Designing a minibinder for Acinetobacter baumannii peptide deformylase

The binder covers a cleft on peptide deformylase from Acinetobacter baumannii, where hydrophobic side chains and exposed loop backbone lie within a partly charged rim. The binder has 67 residues and three helices. All structures and outcomes here come from computation rather than measurement.

Target sequence: MALLPILSFPDPRLRTIAKPVEEVTDEIRQLAADMFETMYAAPGIGLAASQVDRHIQLIVMDLSESKDEPMVFINPKVTPLTEETQPYEEGCLSVPQIYDKVDRPSRVKIEAINLEGQAFEIEADGLLAVCIQHEMDHLNGKLFVDYLSPLKRQRVREKVEKIVRQREREKVAVKR

Starting binder: QRLSERELRILEALAERYLEHFERRGSEEDREFARELYDAAMEFVEGYRRGESVDPSRFIAILMHFF

Computed backbone of the complex, before any changes:
Amino acid sequence: MALLPILSFPDPRLRTIAKPVEEVTDEIRQLAADMFETMYAAPGIGLAASQVDRHIQLIVMDLSESKDEPMVFINPKVTPLTEETQPYEEGCLSVPQIYDKVDRPSRVKIEAINLEGQAFEIEADGLLAVCIQHEMDHLNGKLFVDYLSPLKRQRVREKVEKIVRQREREKVAVKR
Amino acid sequence: QRLSERELRILEALAERYLEHFERRGSEEDREFARELYDAAMEFVEGYRRGESVDPSRFIAILMHFF
């Protein structure tokens, strides 16, 4: 398993539309494994293939405390189950240290394929509902910052670029 | 909105892992942010366990930093 580089806003590769997976192959299973390792090491609880420069419809997620409940969503389709929306304060591994409110449907139906190639369906609210909708945006080339005003989005861009530069300087300066 | 003990432990574990991750990585700003996030998570969990009036949407907000 390998650690994959995570793309940071405003990298234009984050805007690429993900293609459906036609067949769940051993290559797809290996990518999912690498994405889990990358997510856990970040650390994070969700990651879309778009964030690691792989433009297929693959999401990995683990919402457990002990990193022992991995979930995979291949070719996900997410459908609101209510007209009710709620504002959620969101962040992202691709937009470090930034969070702001985004309105999203509070309940959704998730249809997807697992690593065994089997279709499944879940109704979700709470954390899972927010997470899957956030990750779906990545597959469609969207980021949560797209919901912000142009002025706020520009301030976010400047802050993220500074953070990424500082992280790069620290990597060069620090021995592991 | 009622949170389970499991959900509280998820928040605690993630905040702790985030703090540990940046202990020797990233910039000083990353370490400061990780400490602030850890403190916010613990304050929320402790207040919720004591029965204090806390905003449940803050639970989700803190967790969303890990996506």

Each variant is built on and compared with the parent sequence, meaning the best design so far. Mutations always refer to binder residues.

Does the I10->L + F67->M variant gain or lose affinity for the target?

Result: It gains a great deal of predicted affinity and becomes the parent sequence. In helix 1, L10 keeps isoleucine's contacts with target L63, S64 and E65. At the binder's tip, M67 still meets target I45, C131 and H134, trading L127 and a backbone hydrogen bond to L93 for G46 and E135. Flexible methionine may fit the cleft better than a rigid ring, though neither mutation is tested alone.

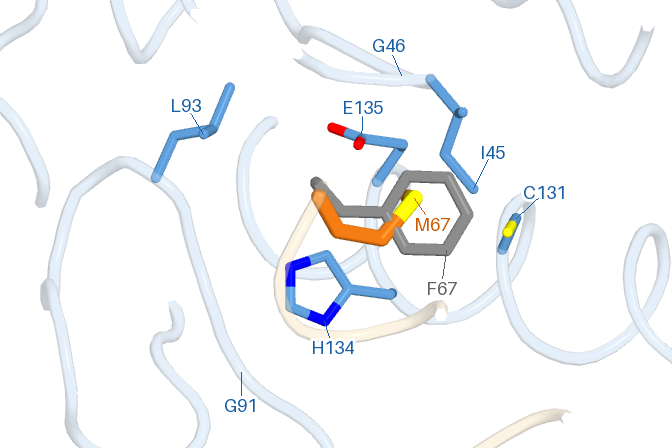
F67->M, with the old side chain gray, the new one orange, and target residues including I45, C131 and H134 blue. Each close-up shows one of several predicted models, with close polar atoms joined by dashes; the discussion ignores those that don't recur across predictions.

Is the L10->Y + S57->I + M67->W variant predicted to bind more strongly?

Result: No, it appears to bind far more weakly. The binder cannot be placed reliably, so there are no new contacts to interpret. Tryptophan may be too large for methionine's site, but the other mutations could also be responsible.

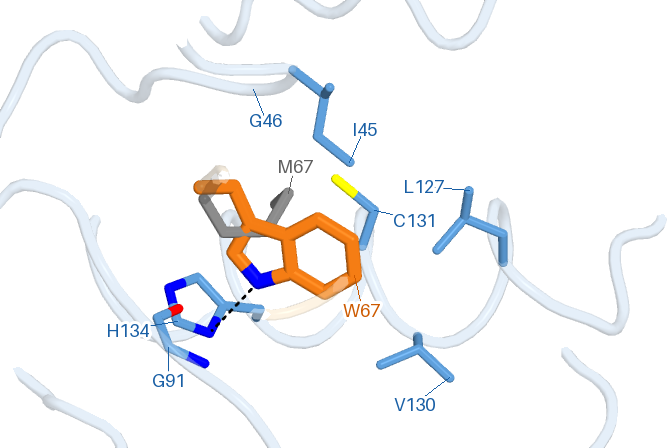
M67->W with target I45, L127, C131 and H134.

Is A61->R + H65->F something you would regret ordering?

Result: Probably; predicted binding gets worse. In helix 3, R61 adds a salt bridge to target E89, and F65 rests against target Y99 as histidine did. However, binder M64 loses its backbone hydrogen bond to target G91, which may outweigh the new charge pair.

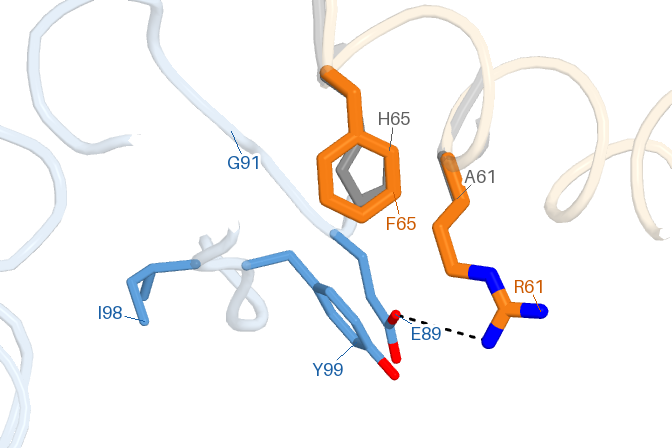
H65->F and A61->R with target E89, G91 and Y99.

Is the effect of A61->R + F66->H on affinity enhancing, neutral or detrimental?

Result: Neutral in the prediction, so the parent sequence stays. R61 pairs with target E89 and hydrogen-bonds to target Y99. At the end of helix 3, H66 keeps phenylalanine's contacts and adds bonds to the target backbone at P43 and G46. Binder M64 again loses its bond to target G91, perhaps offsetting these gains.

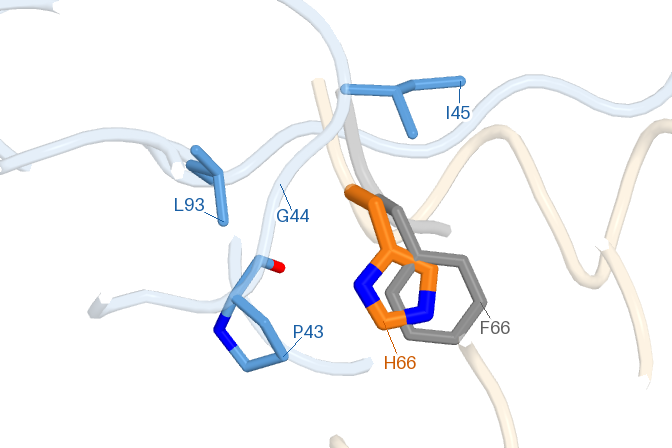
F66->H with target P43, G44 and I45.

Does P56->Y + A61->R + M64->S make a better, worse or equivalent binder?

Result: A far better predicted binder, and all three helix 3 mutations are carried forward. Where proline had no lasting contact, Y56 lies against target Y88 and G126 and hydrogen-bonds to the backbone of target L127. R61 forms its salt bridge. S64 gives up methionine's packing against target V130 and H134, but its hydroxyl bonds to the backbone of target G91. Since R61 brought no gain in earlier combinations, the tyrosine, the serine or both probably matter.

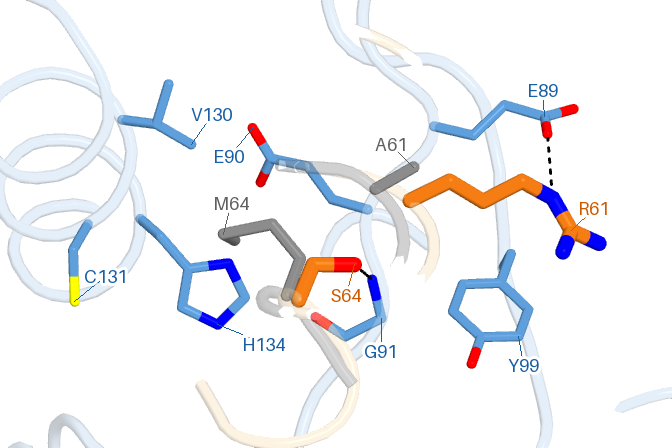
M64->S and A61->R with target E89, E90, G91 and Y99.

What happens to binding if we go with G26->H + E29->H + Y56->N?

Result: Predicted binding gets much weaker. H26, in a loop, engages target E170, while position 29 in helix 2 remains marginal. N56 keeps none of tyrosine's contacts, and losing that ring is the likeliest explanation.

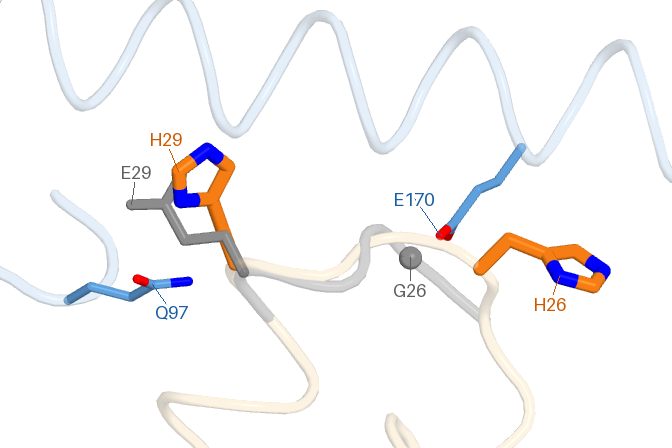
G26->H and E29->H with target Q97 and E170, the old binder overlaid on the new pose.

Does the Y18->K + E28->S variant gain or lose affinity?

Result: It loses predicted affinity. K18 touches target P43 as tyrosine did, and S28 in helix 2 only grazes the target. Nearby in helix 1, H21 loses its packing against target P43, and F22 leaves target R167. An aromatic ring at 18 may support this patch better than a flexible, charged chain.

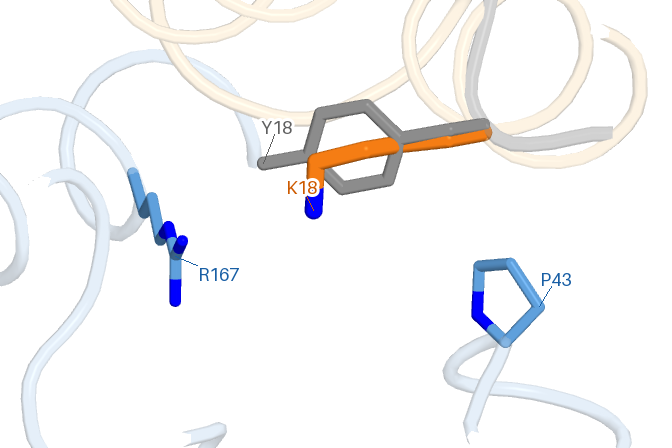
Y18->K with target P43 and R167.

Is the R9->H + I60->F + F66->N variant predicted to bind more strongly?

Result: No, it appears to bind much more weakly. H9 in helix 1 loses arginine's salt bridge to target E65. N66 keeps the backbone bond to target I45 but not the packing. F60 in helix 3 reaches target G126 while binder Y56 loses contact with target G126 and Y88, suggesting that the new ring crowds the tyrosine. All three mutations could contribute.

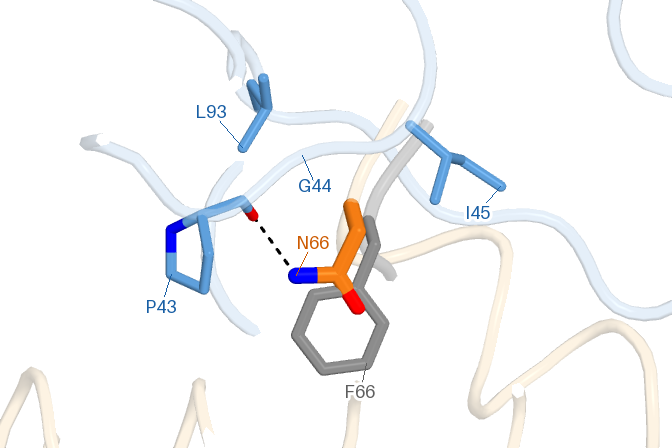
F66->N with target P43, G44 and I45.

Would you regret ordering A13->K + H21->W + Y56->W?

Result: Probably; computed binding gets far worse. In helix 1, K13 gains contact with target E65, but W21 loses histidine's hold on target A41 and P43. W56 occupies tyrosine's patch, hydrogen-bonding to target Y88 instead of the L127 backbone. Binder R17 and F22 also lose contacts, so a disturbed helix 1 may be part of the cost.

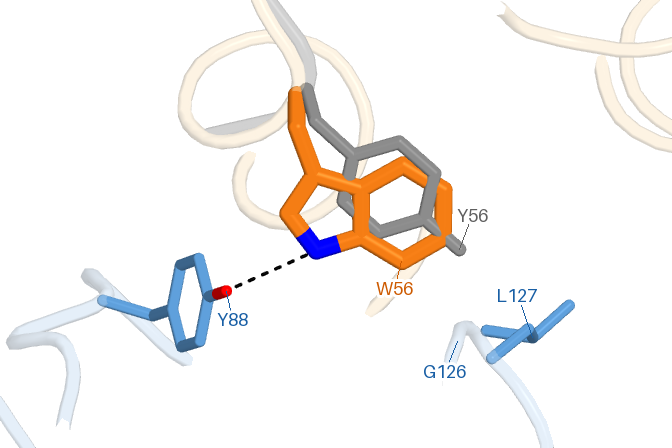
Y56->W with target Y88, G126 and L127.

How would you classify Q1->P + F66->H: enhancing, neutral or detrimental?

Result: Neutral for predicted affinity, and neither mutation is kept. The binder's first residue shifts from target G126 to Q86. H66 packs less widely than phenylalanine, but retains the backbone bond to target I45 and adds a bond to the backbone of target P43. Histidine again seems tolerated here.

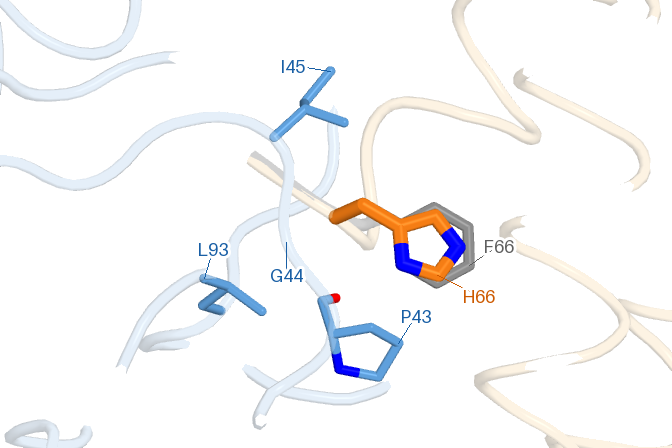
F66->H with target P43, G44, I45 and L93.

Is the H21->L + S57->A variant a better, worse or equivalent binder?

Result: Equivalent, as modelled, so the parent sequence stands. L21 cannot make histidine's hydrogen bond to the backbone of target A41, though binder L14 gains contact with target P43 and may compensate. In helix 3, A57 sits against target Y88 as serine did, suggesting that the hydroxyl is dispensable.

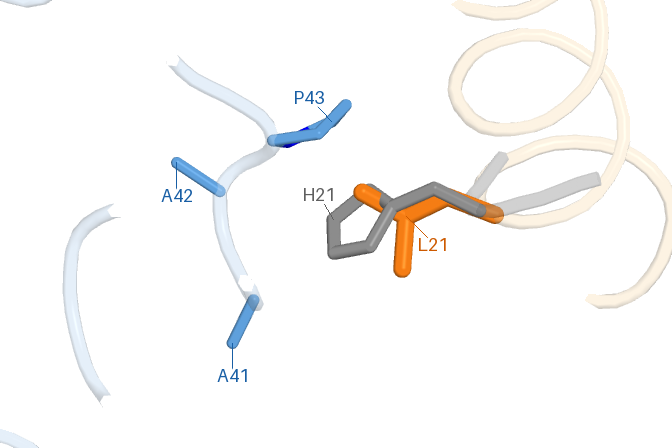
H21->L with target A41, A42 and P43.

What happens to binding with H21->L + F22->Y?

Result: Predicted binding is roughly unchanged, and the parent sequence stays. L21 again gives up the bond to target A41, and Y22 only brushes target R167, where phenylalanine made firmer contact. Neither interaction appears essential.

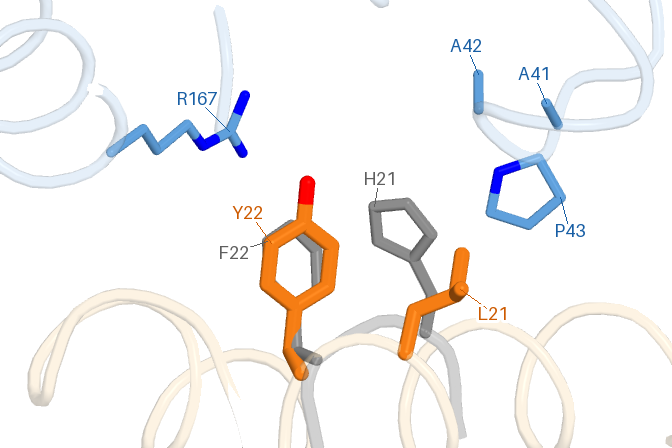
H21->L and F22->Y with target A41, P43 and R167.

Does the E28->S + H65->P variant gain or lose affinity?

Result: It gains slightly in predicted affinity and becomes the parent sequence. Position 28 has no consistent target contact before or after, and P65 meets target Y99 just as histidine did. Proline may be tolerable so near the end of helix 3, but the contacts do not explain the gain.

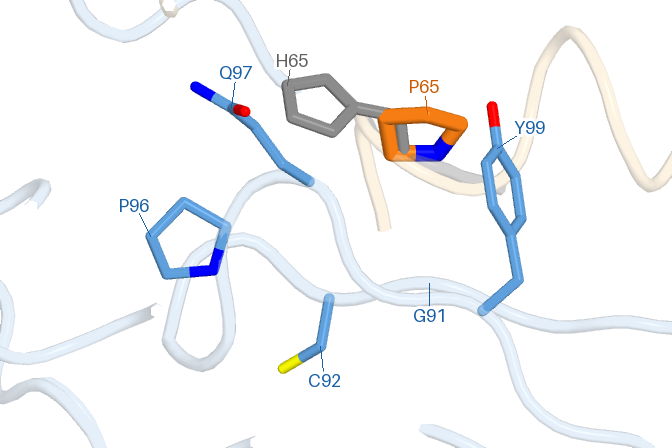
H65->P with target G91, Q97 and Y99.

Is the Y18->R + E29->G + P65->M variant predicted to bind more strongly?

Result: No, it appears to bind more weakly. R18 adds a hydrogen bond to the backbone of target P43, and M65 spreads beyond target Y99 to G91, Q97 and I98. However, G29 removes a salt bridge to target K162 and may loosen helix 2. As in the variant with lysine at 18, binder H21 and F22 lose packing, again hinting that the tyrosine supports them.

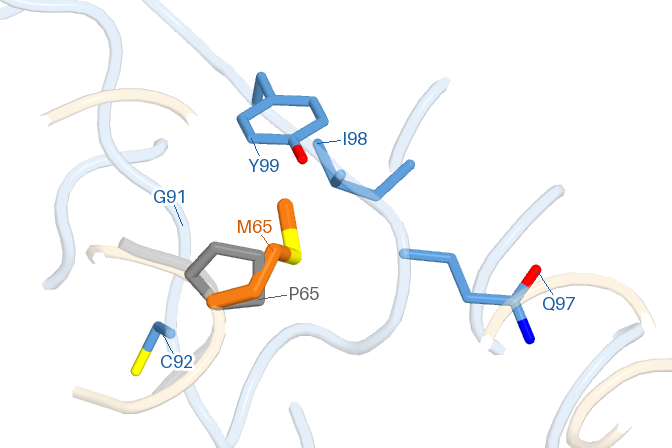
P65->M with target G91, Q97, I98 and Y99.

Is D30->W + S57->W an order you would regret?

Result: Probably; binding is expected to be far worse. In helix 2, W30 gains contacts with target P96 and I163 but sacrifices aspartate's salt bridge to target R167 and hydrogen bond to target Q97. W57 stays against target Y88, while binder Y56 loses that contact. Lost charge pairing, crowding or both may be responsible.

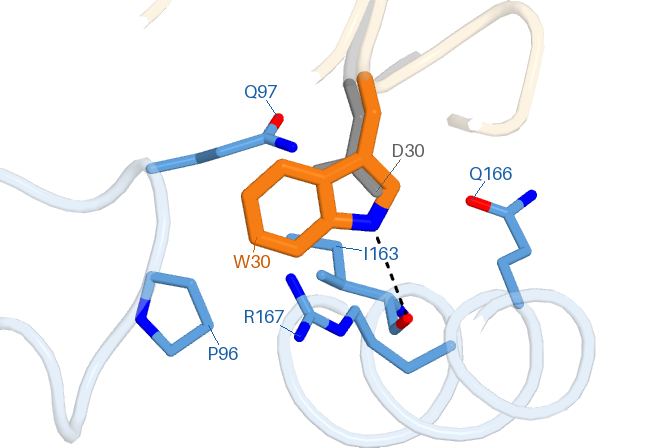
D30->W with target P96, Q97, I163 and R167.

Is Q1->M + S57->E enhancing, neutral or detrimental?

Result: Slightly detrimental to predicted affinity. M1 adds contact with target D125 but loses glutamine's hydrogen bond to the backbone of target G126. E57 still touches target Y88, though its charge may be unwelcome near that acidic strand.

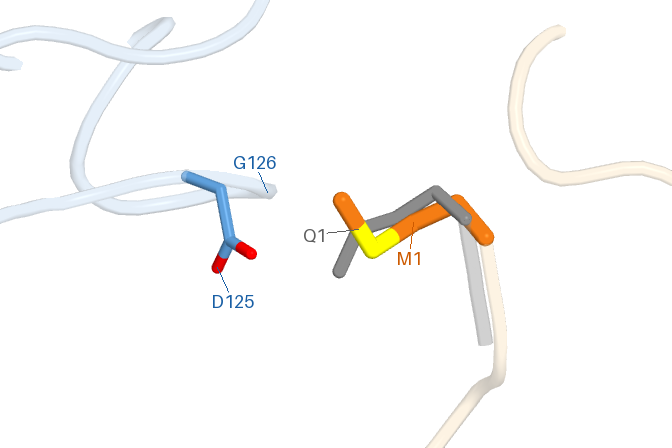
Q1->M with target D125 and G126.

The best design overall carries I10->L + E28->S + P56->Y + A61->R + M64->S + H65->P + F67->M. Its interface is modelled with confidence, and it is predicted to bind far better than the starting binder.

Final sequence: QRLSERELRLLEALAERYLEHFERRGSSEDREFARELYDAAMEFVEGYRRGESVDYSRFIRILSPFM

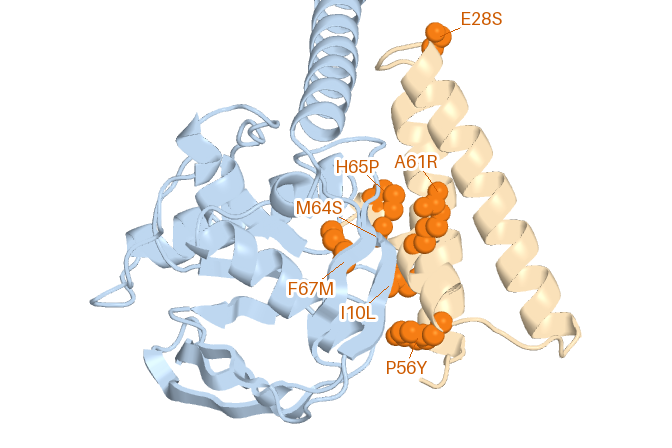
The final complex, with the target pale blue, the binder pale orange and side chains that differ from the start as orange spheres.

The predictions favor an interface carried by the binder's helix 3 and tip, although every mutation was judged in combination. They favor tyrosine at 56 against target Y88 and G126, a small neighbor at 57, and isoleucine at 60 against target L127 and V130. Arginine at 61 pairs with target E89, and serine at 64 bonds to target G91. Position 65 suits proline or histidine, 66 suits phenylalanine or histidine beside the target loop from P43 to I45, and 67 suits flexible methionine beside target C131 and H134.

Around the rim, the predictions favor keeping binder Y18 on target P43, along with the salt bridges from binder R9, E29 and D30 to target E65, K162 and R167, respectively. They disfavor the combinations that put a positive charge at 18, asparagine at 56 or 66, phenylalanine at 60, or tryptophan at 21, 30, 56, 57 or 67.